# A helical minibinder against an XRE-family DNA-binding regulator

This site poses a problem of mixed chemistry: aromatic and aliphatic side chains lie among hydroxyls and carboxylates. A binder has to cover the greasy surface without stranding polar groups away from water. The target is an XRE-family helix-turn-helix transcriptional regulator from Eubacteriales, and the binder is a 78-residue, three-helix protein.

Target sequence: MNFDYKLMGRRIKQRRKELKISQSEFAEKLGISNNHLSAIENGHEKPSFDLFIRICEELKVTSDALTLGAMNTNNPPQQIIDNLKLCSKRDMDIVHRIIEILIQNPEE

Starting binder: HFSPEEEEEFQHQKIVAFTRLELILRRVKSEELKNRLINPVKIPFKKNVKAIGLSDEEAEREFQEVLEKARKFVEKMQ

Computed backbone of the complex, before any changes:
Amino acid sequence: MNFDYKLMGRRIKQRRKELKISQSEFAEKLGISNNHLSAIENGHEKPSFDLFIRICEELKVTSDALTLGAMNTNNPPQQIIDNLKLCSKRDMDIVHRIIEILIQNPEE
Amino acid sequence: HFSPEEEEEFQHQKIVAFTRLELILRRVKSEELKNRLINPVKIPFKKNVKAIGLSDEEAEREFQEVLEKARKFVEKMQ
């Protein structure tokens, strides 16, 4: 499953703007060049893992706020079905319980 | 030792595993269920990083580092 880094970059930029942080100010906080941050926000470069964690911390978001929908395929329902076929019977029970938790605790 | 493409893939795989682990650690309340869900994240991570050149021991160590960082992140972010 591939991340859509262009979508992730847009979410980074949007959240930075919500916090009223300029691009140059944010690059300084992250310890990277303005060009590097610009490339990440445009989706031209992928952040390293450590940088990704720092971005989440500085923007005060959970990782799924930046990655939700970025892990999509052209056929999300079929991708889910294909992944379930790889699950053992024990793992399927666990997946079912997670689904129940999510249904009972919808995002507010 | 990694080509730029392999290094980029390695970093990507850590982000993928972290995102999955952070969701589990943050959203799943049962400790027993958390522990059961960690292994399904580990298996594809190790397979993918071994495909770019890590040994099994290196892949295991890297996964444990990602898991530890996810635990600290969840604690920090509340």

All structures here are computed, and each mutation's effect is inferred from a model's assessment of the interface, not measured. The parent sequence is the best design at each point.

## Along the binder's first helix

The predicted effect of Thr19Tyr + Arg26Tyr on binding is strongly negative. In the parent, Thr19 sits against the target's Phe3, Ser63 and Thr67, while Arg26 lies on Thr62 and forms a salt bridge with Asp64. The variant has no reliable pose. Crowding and a lost charge pair are both plausible, but the mutations cannot be judged separately.

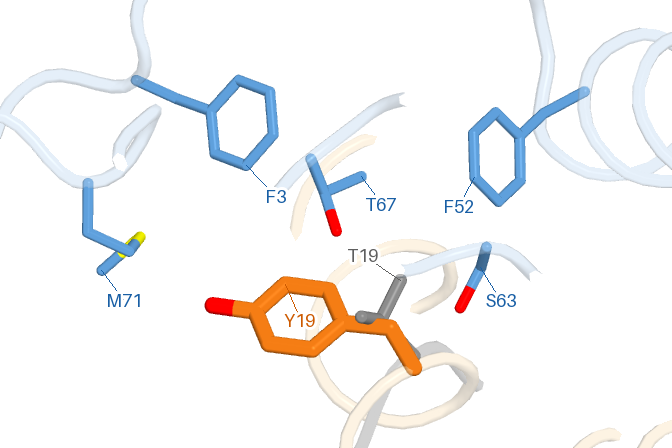
Thr19Tyr near target Phe3, Ser63 and Thr67, with the old side chain gray, the new one orange and target residues blue. Only one of the repeated predictions is pictured each time, with dashes for its possible hydrogen bonds; the text counts only contacts that most of the models share.

Modelled engagement of the target by the Glu8Ala variant persists essentially unchanged. Alanine gives up the glutamate's contact with target Lys46, suggesting that this contact contributes little. The parent stays.

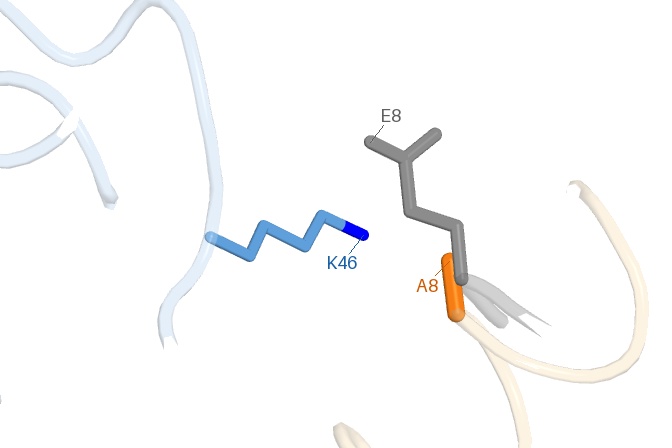
Glu8Ala beside target Lys46.

After Leu23Gly, the binder is predicted to hold the target more tightly than the parent does. Leu23 only grazes target Asp64, and glycine makes no stable contact. Elsewhere, binder Arg27 gains a salt bridge to Asp64 and Thr19 reaches target Met71, while binder Leu33 leaves target Ile94. Glycine usually destabilizes helices, but removing bulk here may let its neighbors approach the target. This becomes the parent sequence.

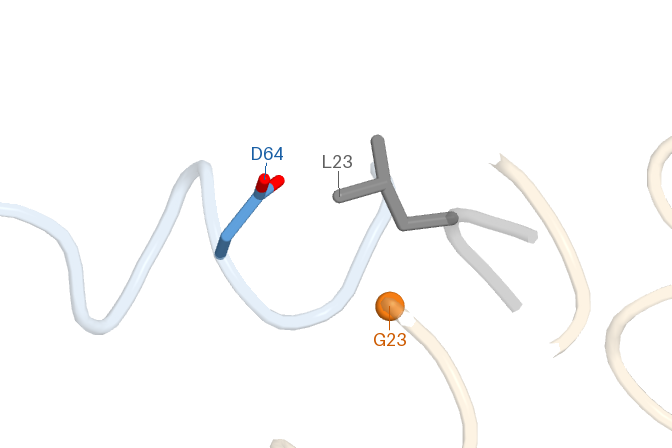
Leu23Gly beside target Asp64.

## The hydrophobic face and its borders

The computed effect of Lys14Ser + Leu37Ile is strongly negative. In the parent, Lys14 in helix 1 rests on target Phe49, and Leu37 in helix 2 on target Leu86. The model cannot place the variant with confidence, and this pair alone cannot tell us which mutation matters.

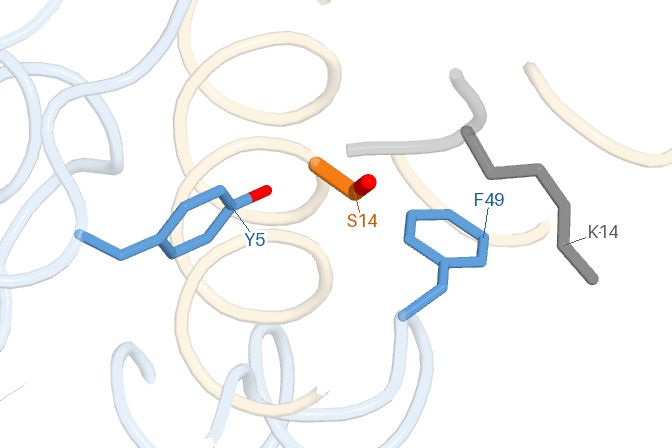
Lys14Ser, laid onto the parent's pose, near target Tyr5 and Phe49.

Predicted engagement by the Glu8Gln variant stays about level. Glutamine keeps the contact with target Lys46 but drops the charge. As with alanine, the acid appears dispensable, though the parent is kept.

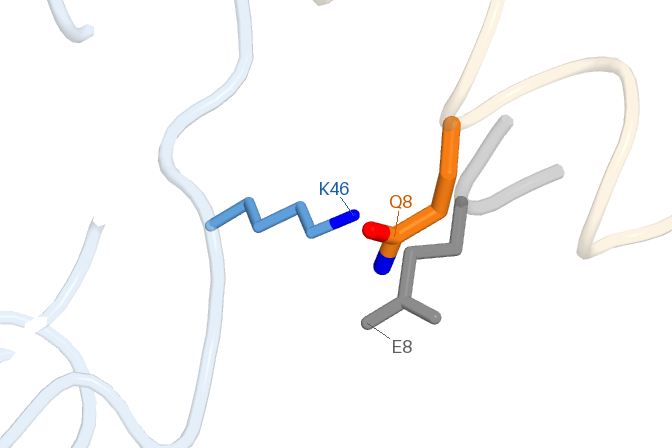
Glu8Gln beside target Lys46.

After Glu22Asn, the modelled binder holds on far more loosely than the parent. Glu22, in helix 1, hydrogen-bonds to both the backbone and side chain of target Ser63. The shorter, neutral asparagine loses the backbone bond, so reach, charge or both probably matter.

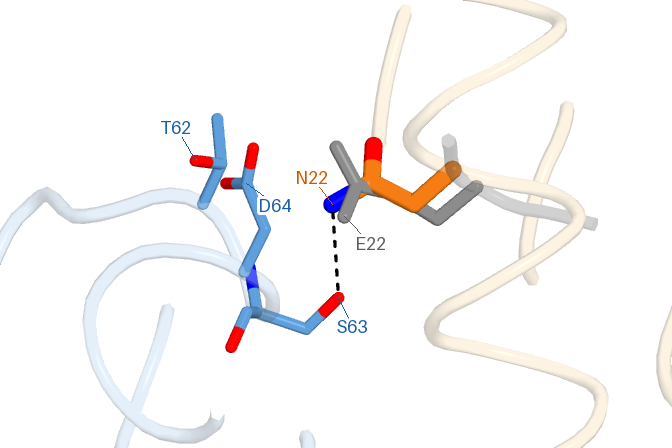
Glu22Asn near target Thr62, Ser63 and Asp64.

Pro40Leu has a negative effect on predicted binding. Pro40, in helix 2, touches target Leu86, whereas leucine finds no lasting partner. Proline's rigid ring may set a local shape that leucine cannot reproduce.

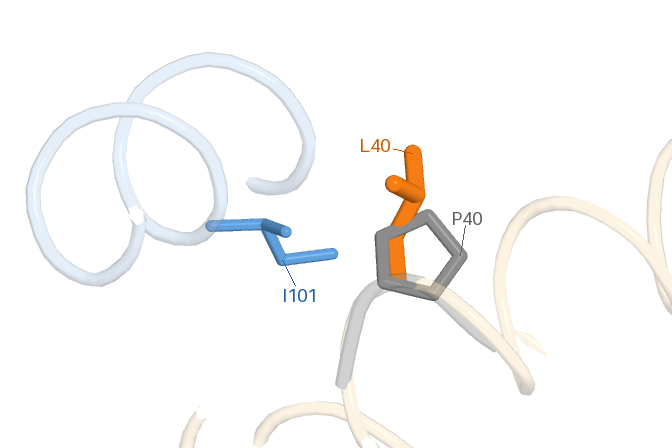
Pro40Leu near target Ile101, with the old binder laid onto the new pose.

Engagement by the Met77Ile variant is computed to be much the same. Near the end of helix 3, methionine leans on target Lys60; isoleucine merely brushes Lys60, Val61 and Thr62. Close packing seems unimportant at this edge, and the parent stays.

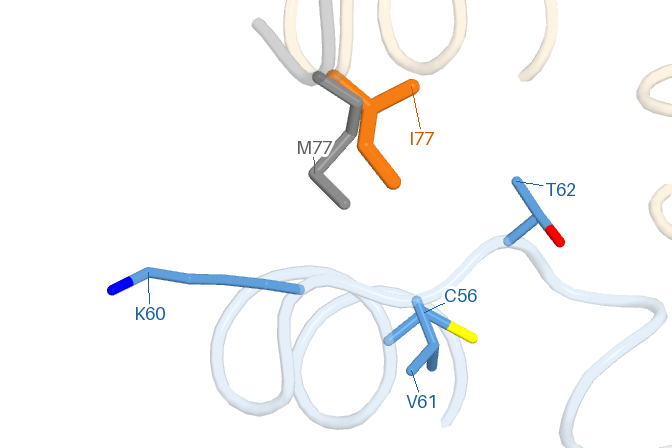
Met77Ile near target Lys60, Val61 and Thr62.

## Around the target's Ser63 and Asp64

With Glu22Gln + Arg26Asn, the binder is expected to hold on more loosely than the parent. Glutamine preserves both kinds of hydrogen bond to target Ser63 and adds contact with Thr62. Asn26, however, scarcely reaches Thr62 and loses the Asp64 salt bridge, and the pose shifts. That lost bridge is a plausible cause, although neutralizing residue 22 could also contribute.

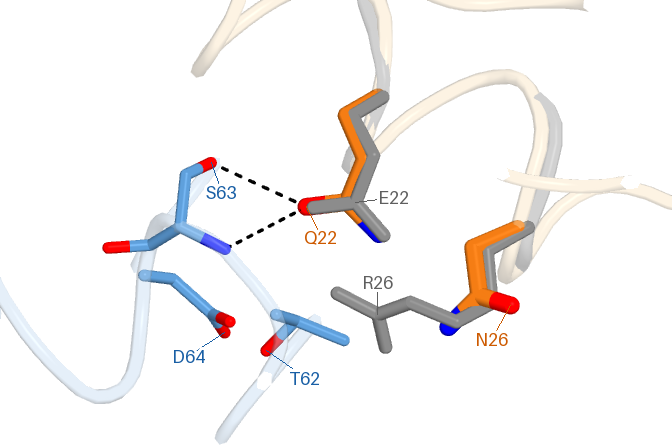
Glu22Gln + Arg26Asn near target Thr62, Ser63 and Asp64, with the old binder laid onto the new pose.

The predicted effect of Arg27Lys + Leu33Thr is positive. Lysine retains arginine's salt bridge from helix 1 to target Asp64. In helix 2, Leu33 only skims target Leu86, Ser88 and Asp91, and threonine makes no persistent contact. Binder Thr19 also loses target Met71. These contacts do not explain the gain, and neither mutation can claim it alone. Both enter the parent sequence.

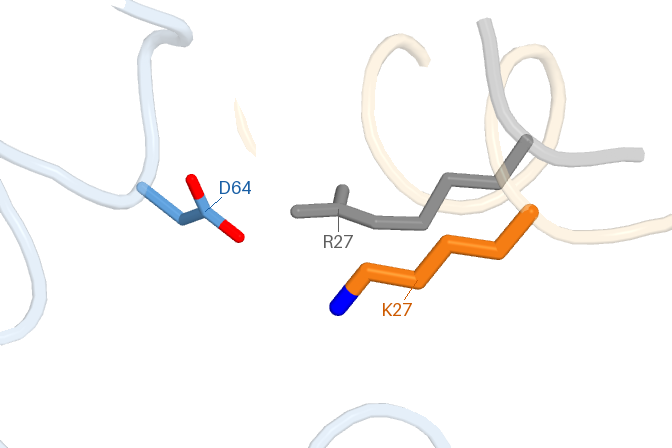
Arg27Lys beside target Asp64.

## Packing within the binder and against Phe49

Modelled engagement by the Ile24Asn variant wanes sharply. Ile24, in helix 1, has no consistent target contact, yet replacing it leaves no dependable pose. It may support the binder's own fold, a job poorly suited to a polar amide.

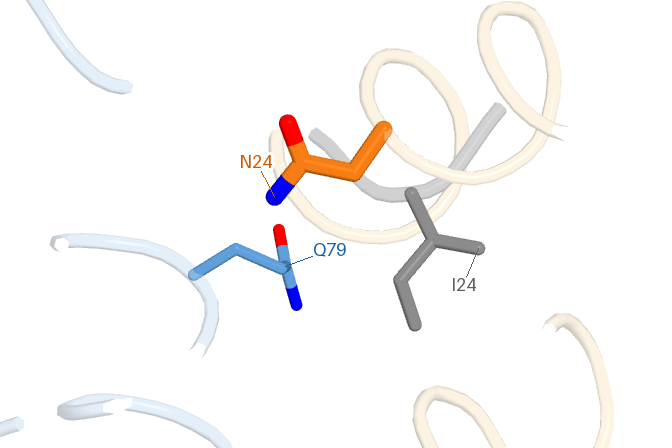
Ile24Asn, laid onto the parent's pose, near target Gln79.

After Val66Trp, the binder is predicted to grip much more loosely than the parent. Both side chains reach target Phe49 from helix 3, but with tryptophan the pose moves. Although binder Thr19 regains target Met71, Phe18 loses target Phe52 and Lys69 loses target Ile53. The bulky indole probably pries neighboring contacts apart.

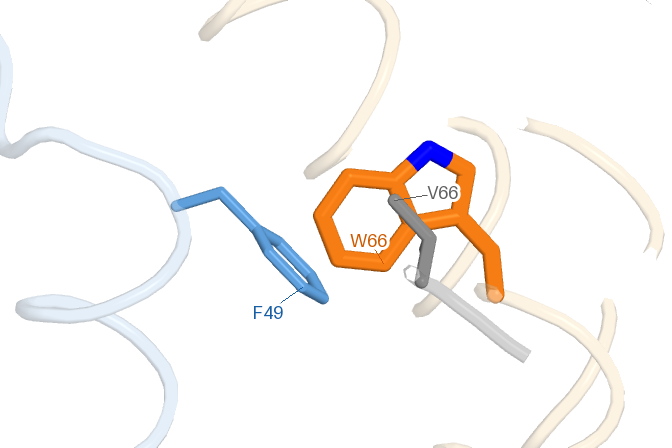
Val66Trp beside target Phe49.

The effect of Lys14Thr on computed binding is strongly negative. The parent's lysine lies against target Phe49, and the variant has no credible pose. Here a change at position 14 suffices by itself. Lysine's long hydrocarbon stem can cover a ring while its charged tip stays in water, which short threonine, like serine, probably cannot imitate.

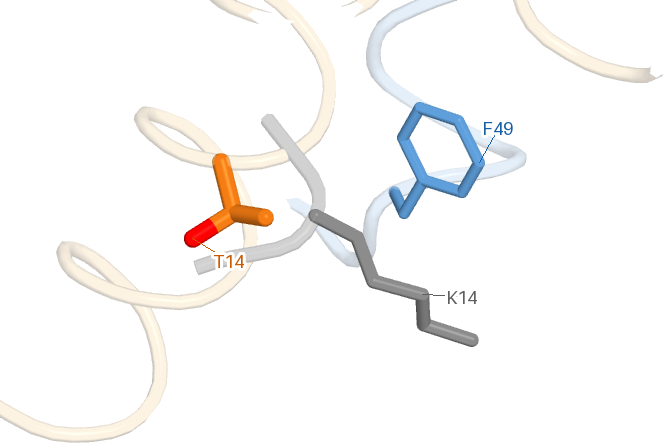
Lys14Thr, laid onto the parent's pose, beside target Phe49.

## The middle of helix 1

Predicted engagement by the Glu22Phe variant falls steeply. The ring lies against target Thr62 and Asp64 but cannot hydrogen-bond to Ser63. Binder Arg20 gains target Met71, while Phe73 and Met77 lose target Thr62 and Lys60, respectively. As with asparagine, the Ser63 backbone bond disappears, and added packing apparently cannot compensate.

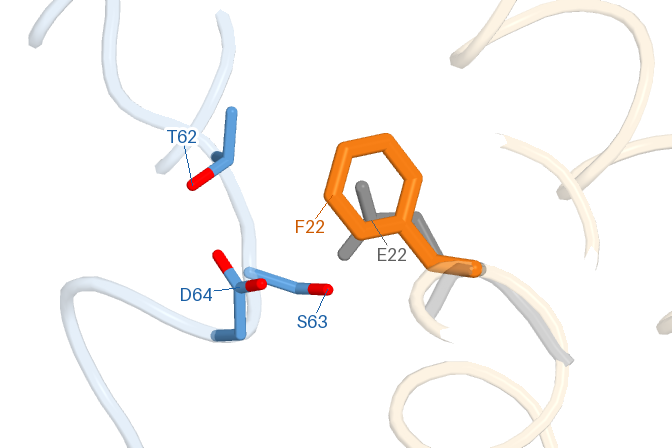
Glu22Phe near target Thr62, Ser63 and Asp64, with the old binder laid onto the new pose.

After Thr19Ile, the modelled binder holds the target more tightly than the parent does. Isoleucine keeps target Phe3 and Thr67, gives up Ser63, and adds Phe52, Met71 and Gln79. Binder Val16 now reaches Met71 too. Exchanging a hydroxyl for a little more hydrocarbon seems to fill this largely nonpolar pocket, where the earlier tyrosine may have been too big. This becomes the parent sequence.

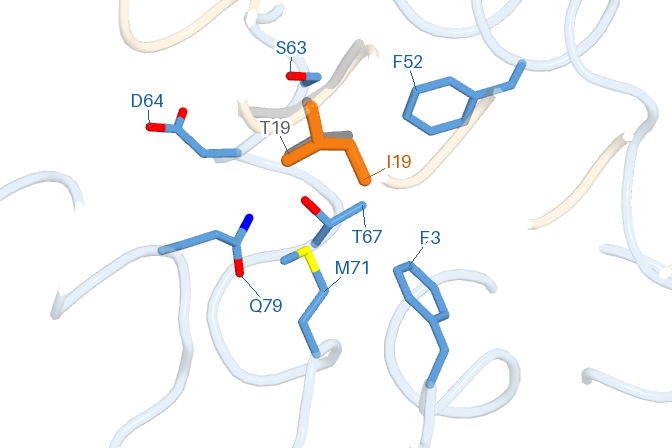
Thr19Ile among target Phe3, Phe52, Thr67, Met71 and Gln79.

The predicted effect of Arg26Pro is negative. Contact with target Thr62 and the Asp64 salt bridge both vanish, and binder Phe18 leaves Ser63. New contacts, from binder Glu22 to Thr62 and Leu37 to Leu86, do not offset this. Proline may distort helix 1, but tyrosine and asparagine also appear in weaker variants, consistent with a preference for positive charge.

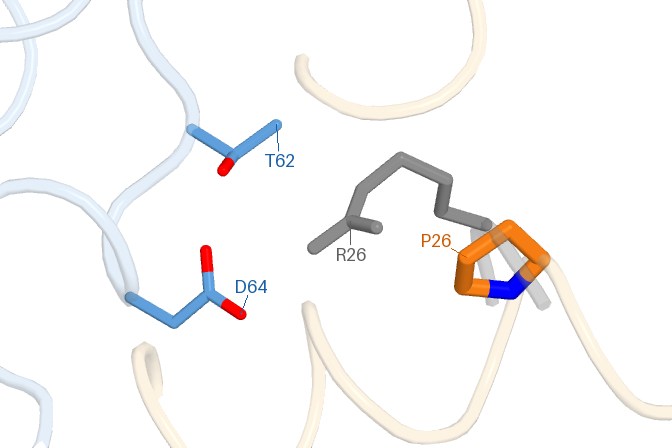
Arg26Pro near target Thr62 and Asp64.

## Facing the target's aromatic rings

Computed engagement by the Lys14Leu variant drops markedly. Leucine might seem a natural replacement for lysine against target Phe49, yet no trustworthy pose emerges. With serine and threonine faring similarly, hydrophobicity alone looks insufficient. Lysine's length, flexibility or charge may be what counts.

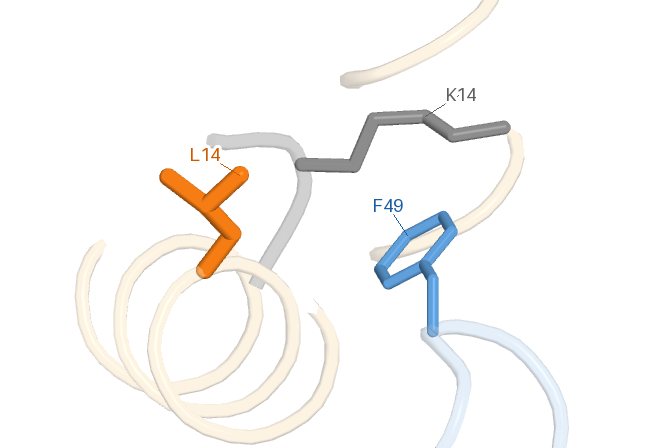
Lys14Leu, laid onto the parent's pose, beside target Phe49.

After Phe18Met, the binder is expected to hold on more loosely than the parent. Phe18, in helix 1, spans target Phe49, Phe52, Ile53 and Ser63. Methionine keeps only Phe49, although binder Glu22 picks up Thr62. A slender, flexible chain probably cannot cover this patch as a broad ring does.

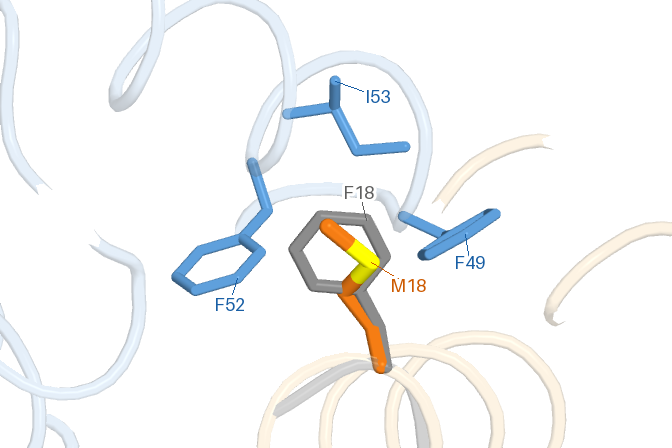
Phe18Met near target Phe49, Phe52 and Ile53, with the old binder laid onto the new pose.

## What this target wants from a binder

The best design carries Thr19Ile + Leu23Gly + Arg27Lys + Leu33Thr. Its predicted binding is far better than the starting binder's, and its interface is modelled with confidence.

Final binder: HFSPEEEEEFQHQKIVAFIRLEGILRKVKSEETKNRLINPVKIPFKKNVKAIGLSDEEAEREFQEVLEKARKFVEKMQ

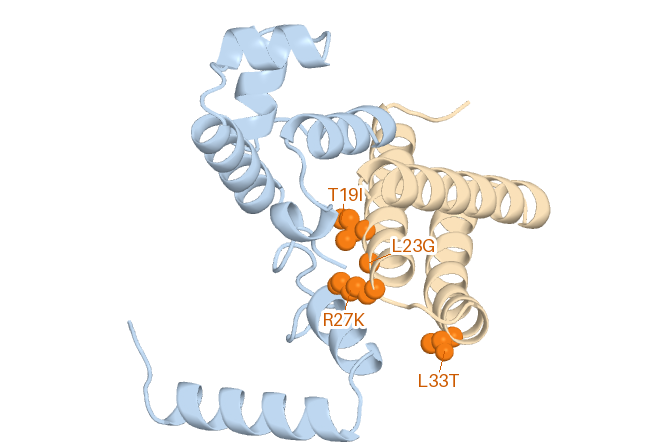
The final complex, with the target pale blue, the binder pale orange and side chains that differ from the start shown as orange spheres.

The predictions favor a closely fitted hydrophobic center: an aromatic ring at binder position 18 over target Phe49, Phe52 and Ile53, and isoleucine at 19 toward Phe3 and Met71. Beside target Phe49, they prefer lysine at 14 and compact valine at 66.

At the polar border, they favor glutamate at binder position 22 to engage target Ser63 and its backbone, positive charges at 26 and 27 facing Asp64, and glycine over leucine at 23. Binder positions 8 and 77 tolerate the substitutions tried.

The predictions argue against shortening Lys14, enlarging Val66, sacrificing the Ser63 hydrogen bonds or removing the charge at 26. They also favor keeping the binder's Pro40 and Ile24, the latter a reminder that a residue can matter without steadily touching the target.